# Designing an antibody Fv against a DUF1330 domain-containing protein

Target sequence: MHAHAKVGLGMLVSFGLGAMAAQGLYAQPKPVAYVISEIEVTNADAYAKEYVPLANKALADSGQKRLASGGKTVALAGAPPASRIVVSAFESLERAQAAYSSPAYLEARKIGDQYGKLRIFAVEGISQ

Starting Fv, with heavy (HC) and light (LC) chains each numbered sequentially: VH: QVQLVQSGAEVKKPGSSVKVSCKASGYTFTNYPLHWVRQAPGQGLEWMGEINLKKGTTDYNQRFKGRVTITADESTSTAYMELSSLRSEDTAVYYCARPYSTPDDNREIWGQGTLVTVSS VL: DIVMTQTPLSLSVTPGQPASISCRSSQSLVAEDNFIFLHWYLQKPGQSPQLLIYEGSNRASGVPDRFSGSGSGTDFTLKISRVEAEDVGVYYCMQSREPPYTFGQGTKLEIK

All structures and binding effects here are inferred by computation rather than measured.

## Candidate 1

Is the variant with HC K54D and T102W a poorer binder than the starting design, our first reference?

Yes, it is predicted to be far poorer. In the reference, HC Lys54 (CDR-H2) and HC Thr102 (CDR-H3) hydrogen-bond to the target backbone at Gln114 and Val41, respectively. The variant cannot be placed reliably, and either the reversed charge or the bulky indole could be responsible.

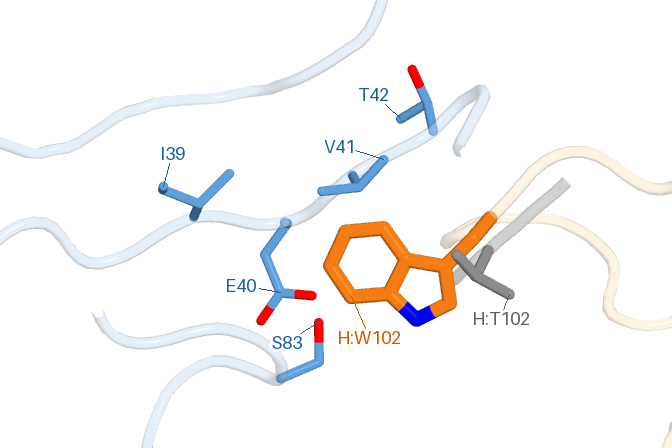
HC T102W is overlaid on the reference pose near target Glu40, Val41 and Ser83, with the old side chain gray, the new one orange and target residues blue. These views use one predicted model apiece and draw its polar contacts as dashes; the text follows the consensus of the predictions, so the two can differ.

## Candidate 2

Can I order LC F35L with F37H without worrying about losing binding?

No, predicted binding drops sharply. In CDR-L1, LC Phe35 rests against target Tyr47, Ala48, Val52 and Arg84, while LC Phe37 covers target Ala48 and Lys49. Smaller or more polar side chains may fit this largely helical patch poorly, though no dependable structure emerges.

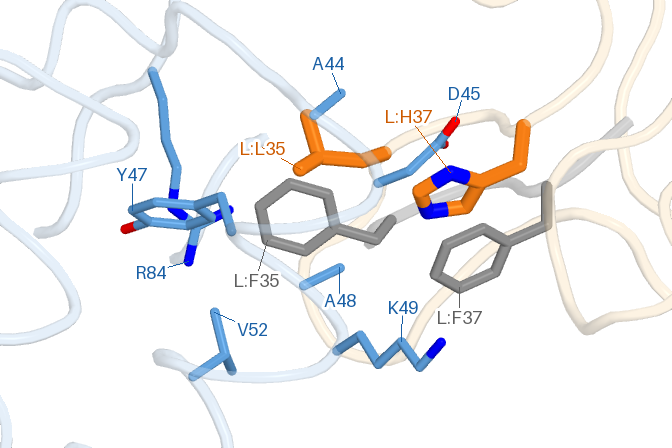
LC F35L and F37H appear beside target Tyr47, Ala48, Lys49 and Arg84.

## Candidate 3

Does combining HC S101H and P103I with LC E32Q and F35V strengthen, weaken or preserve binding?

It weakens binding greatly, by this estimate. In the reference, HC Ser101 and Pro103 meet target Thr42 and Glu40, while LC Glu32 and Phe35 both touch target Val52. The variant's placement is uncertain, but disturbing CDR-H3 and CDR-L1 together may loosen two footholds at once.

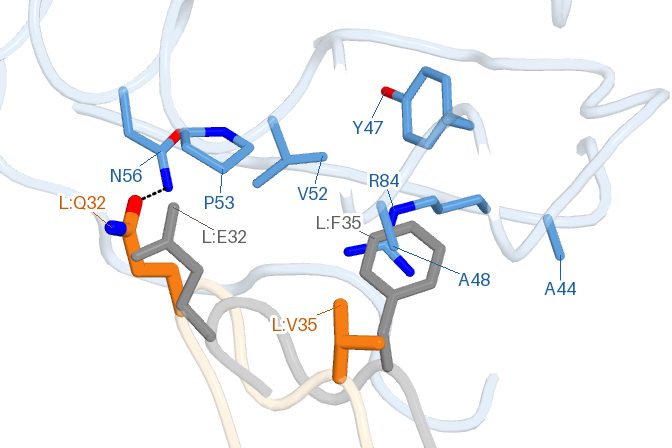
LC F35V and E32Q are shown with target Tyr47, Val52, Asn56 and Arg84.

## Candidate 4

Does HC T58A make a poorer binder than the reference?

No, it is predicted to bind better and becomes the reference. Neither side chain at this CDR-H2 position touches the target consistently, so the effect is probably indirect. HC Tyr32 and Pro33 now meet target Thr42 and Asn43, and HC Asn52 hydrogen-bonds to target Tyr115. These gains apparently outweigh the hydrogen bonds lost by HC Lys54 and LC Glu32.

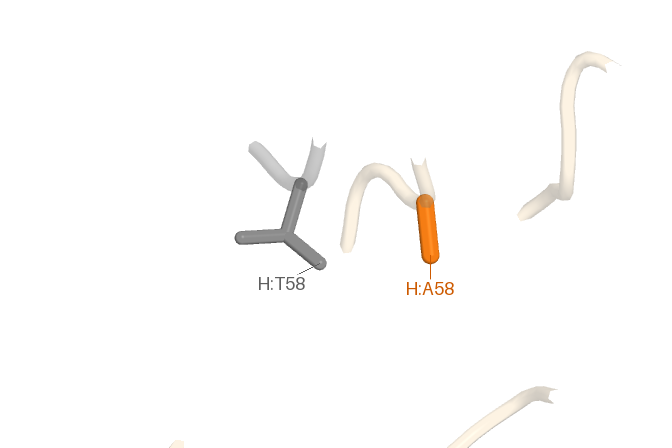
HC T58A is shown with no target residue near enough to draw.

## Candidate 5

Can I introduce HC Y32S, P33Q and N52H plus LC F35Q without sacrificing binding?

No, binding is expected to fall steeply. HC Ser32 gives up the packing on target Thr42, and HC His52 loses the bond to target Tyr115. LC Gln35 trades broad aromatic contact for hydrogen bonding to target Arg84. HC Gln33 bonds to target Asn43 and Asp45, but the new polar links seem insufficient compensation.

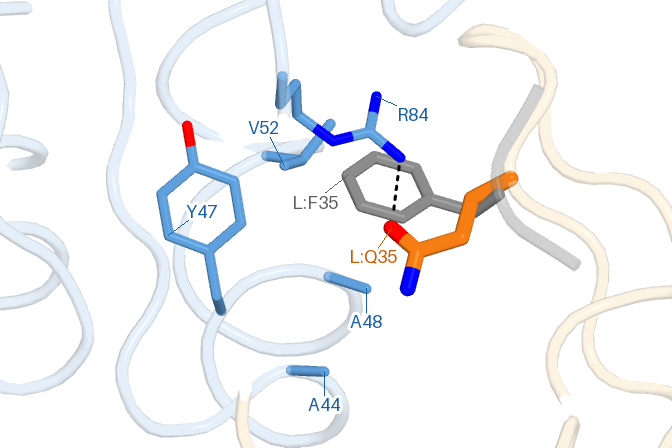
LC F35Q is drawn among target Tyr47, Ala48, Val52 and Arg84.

## Candidate 6

What is the likely effect of HC T102N and N106D with LC E32D and R97M?

Binding is estimated to weaken greatly, and no trustworthy pose results. Of the replaced residues, HC Thr102 has the most to lose, since it hydrogen-bonds to target Glu40, Ser83 and the Val41 backbone. Its replacement is a plausible cause, though the other substitutions may contribute.

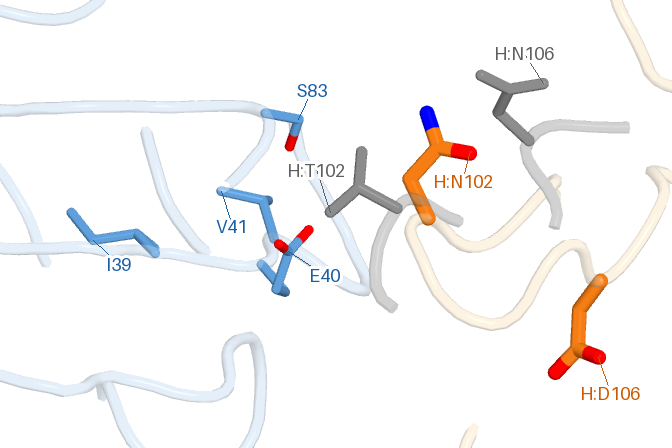
HC T102N and N106D appear with target Ile39, Glu40, Val41 and Ser83.

## Candidate 7

Is the HC N31K variant a poorer binder than the reference?

Yes, it is predicted to be poorer. This CDR-H1 position hydrogen-bonds to target Thr42 through its backbone, which lysine still does. HC Pro103 loses contact with target Val41, but nothing at the substituted site explains the decline.

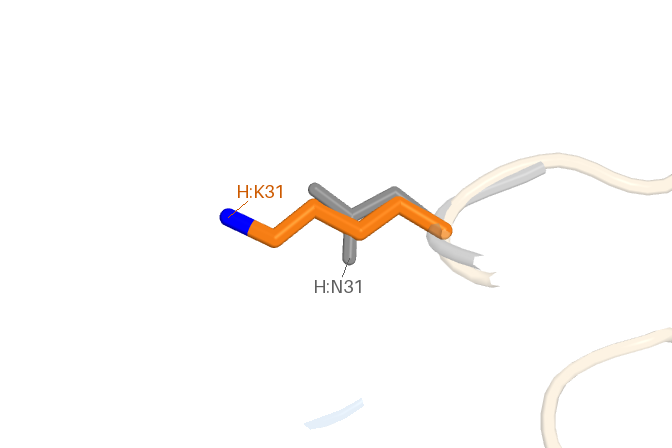
HC N31K is shown without target residues, as none is close enough to draw.

## Candidate 8

Can I order HC K55R with LC F37L and expect to keep binding?

Yes, predicted binding improves, and this becomes the reference. HC Arg55 in CDR-H2 keeps the salt bridge to target Glu50, while LC Leu37 only grazes the helix that phenylalanine covered. LC Glu32 now lies against target Val52 and Pro53 and regains its bond to target Asn56. Neither substitution can be credited separately.

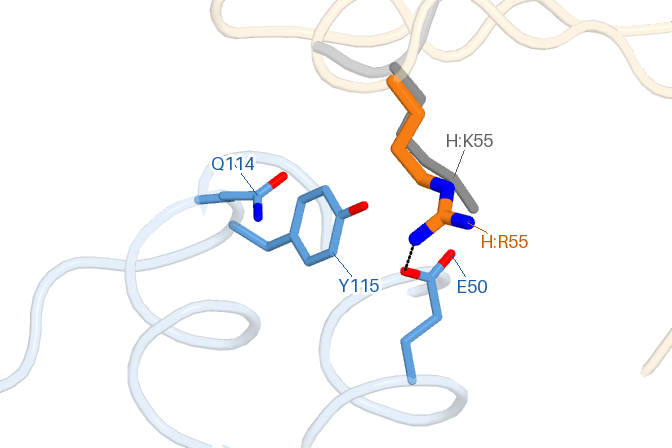
HC K55R is drawn beside target Glu50, Gln114 and Tyr115.

## Candidate 9

Would HC Y100W strengthen, weaken or preserve binding?

It preserves binding, by this estimate, and the reference stays unchanged. The larger CDR-H3 ring still touches target Ala44 and also reaches Val41. Neighboring HC Ser101 and Pro103 lose contacts with target Val41 and Glu40, which may cancel the gain.

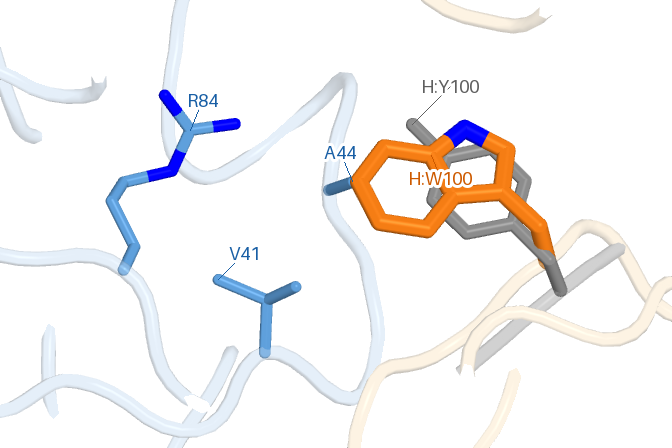
HC Y100W appears with target Val41, Ala44 and Arg84.

## Candidate 10

Does LC Y101H bind more poorly than the reference?

Yes, its computed binding is weaker. LC Tyr101 in CDR-L3 hydrogen-bonds to target Lys49, whereas the shorter histidine merely brushes target Asp45. That loss, along with reduced HC packing on target Val41, Thr42 and Ser83, may explain the cost in this background.

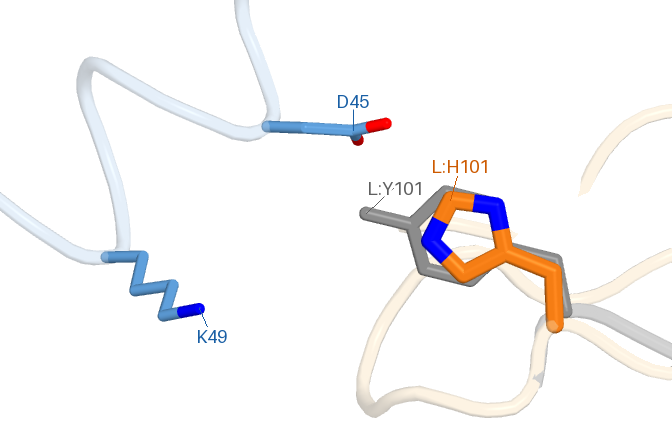
LC Y101H is shown near target Asp45 and Lys49.

## Candidate 11

Can I adopt HC Y32Q and P33Y without risking binding?

No, a large drop is predicted. HC Gln32 lets go of target Thr42, while HC Tyr33 swaps proline's contact with target Asn43 for Ala46, Glu50 and Tyr115. CDR-H3 meanwhile loses contacts with target Glu40, Val41 and Ala44, suggesting that the altered CDR-H1 fits at its neighbor's expense.

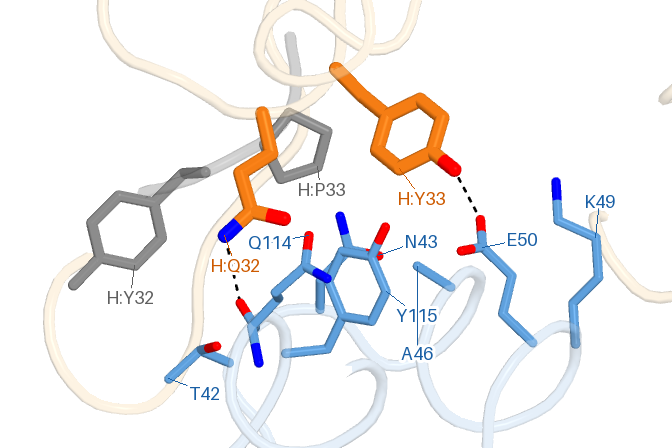
HC P33Y and Y32Q appear with target Thr42, Asn43, Glu50 and Tyr115.

## Candidate 12

What is the best estimate of how HC K54I affects binding?

Modelled binding weakens greatly. Isoleucine lies against target Gln114 and Tyr115 just as lysine does, so local contacts offer no explanation. The cost may arise elsewhere, as HC Tyr32, Tyr100 and Ser101 lose contacts with target Thr42, Ala44 and Val41.

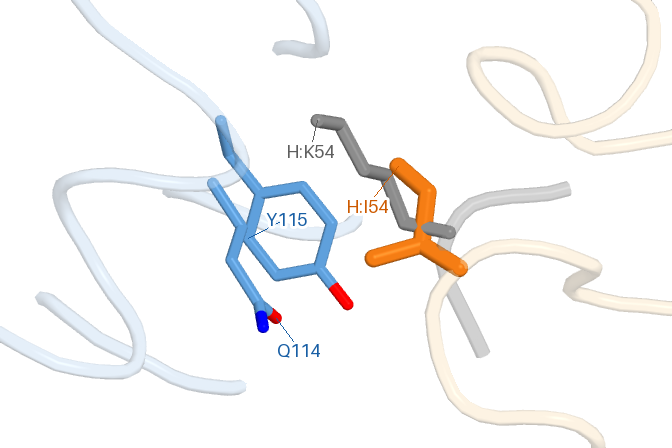
HC K54I is drawn beside target Gln114 and Tyr115.

## Candidate 13

Is the variant with HC N31K, K54I and P103G plus LC Y101H a poorer binder than the reference?

No, it is predicted to bind better and becomes the reference. HC Gly103 replaces proline's packing with a backbone hydrogen bond to target Glu40. HC Lys31 and Ser101 settle against target Thr42, and HC Thr102 gains a bond to target Ser83. HC Ile54 retains lysine's contacts, while LC His101 again loses the bond to target Lys49.

Three of these substitutions lower predicted binding when tried alone. Glycine's flexibility may let CDR-H3 accommodate them, but HC P103G is never tested alone, so the credit belongs to the combination.

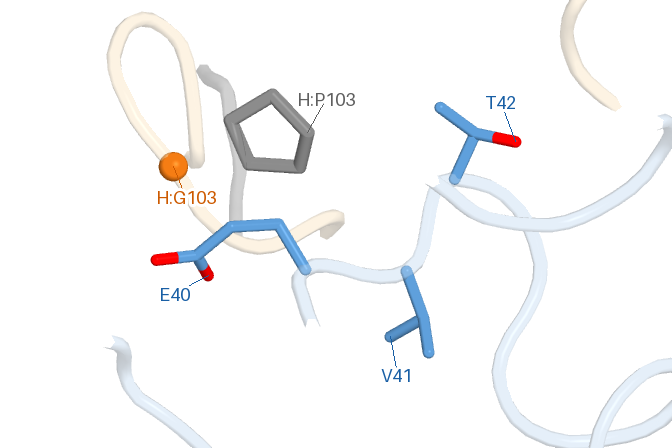
HC P103G is shown alongside target Glu40, Val41 and Thr42.

## Candidate 14

Can I order HC Y32F and T102S with LC F35N and S96D without losing binding?

No, predicted binding falls sharply, and the pose shifts. HC Phe32 still touches target Thr42, but HC Ser102 loses threonine's hold on target Glu40. LC Asn35 abandons target Tyr47 and Ala48. LC Asp96 loses serine's hydrogen bond to target Asp45, possibly through charge repulsion.

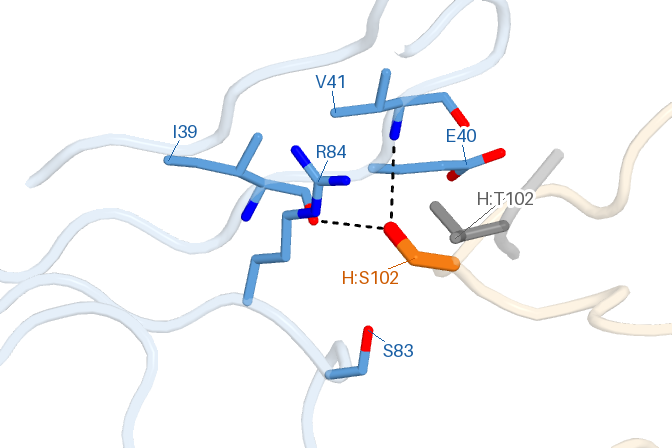
HC T102S appears with target Ile39, Glu40, Val41 and Ser83.

## What the target asks of a binder

Candidate 13 is the best overall and is predicted to bind far better than the start. It carries HC N31K, K54I, K55R, T58A and P103G, with LC F37L and Y101H.

Final sequence: VH: QVQLVQSGAEVKKPGSSVKVSCKASGYTFTKYPLHWVRQAPGQGLEWMGEINLIRGTADYNQRFKGRVTITADESTSTAYMELSSLRSEDTAVYYCARPYSTGDDNREIWGQGTLVTVSS VL: DIVMTQTPLSLSVTPGQPASISCRSSQSLVAEDNFILLHWYLQKPGQSPQLLIYEGSNRASGVPDRFSGSGSGTDFTLKISRVEAEDVGVYYCMQSREPPHTFGQGTKLEIK

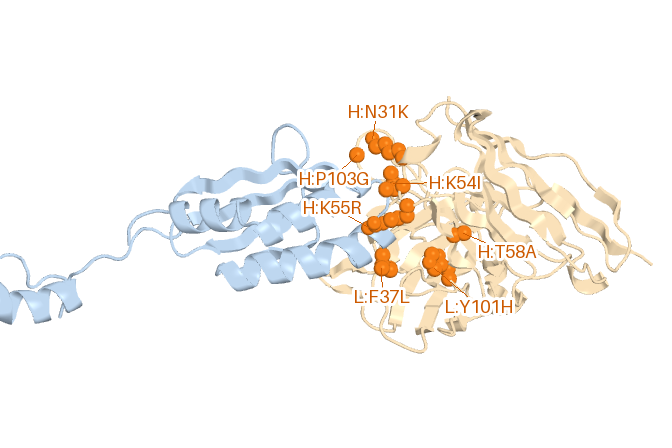
The final complex shows the target in pale blue and the binder in pale orange, with side chains that differ from the start as orange spheres.

The predictions favor two apparent anchors: a small, branched hydroxyl side chain at HC Thr102, bonding to target Glu40, Val41 and Ser83, and an aromatic ring at LC Phe35, against target Tyr47, Ala48 and Arg84. Every candidate replacing either fares far worse, although each also carries other substitutions.

Around these, the modelled interface pairs opposite charges: HC Arg55 with target Glu50, LC Asp33 with target Arg66, and LC Glu55 with target Arg84. The rings of HC Tyr32 and Pro33 cover target Thr42 and Asn43, while polar HC Asn52, LC Glu32 and LC Ser96 bond to target Tyr115, Asn56 and Asp45.

The predictions also favor alanine at HC position 58, and support HC Lys31, Ile54 and Gly103 with LC His101 as a set. They argue against splitting that set, placing an acid beside target Asp45, or gaining contacts at the cost of CDR-H3's hold on the target strand.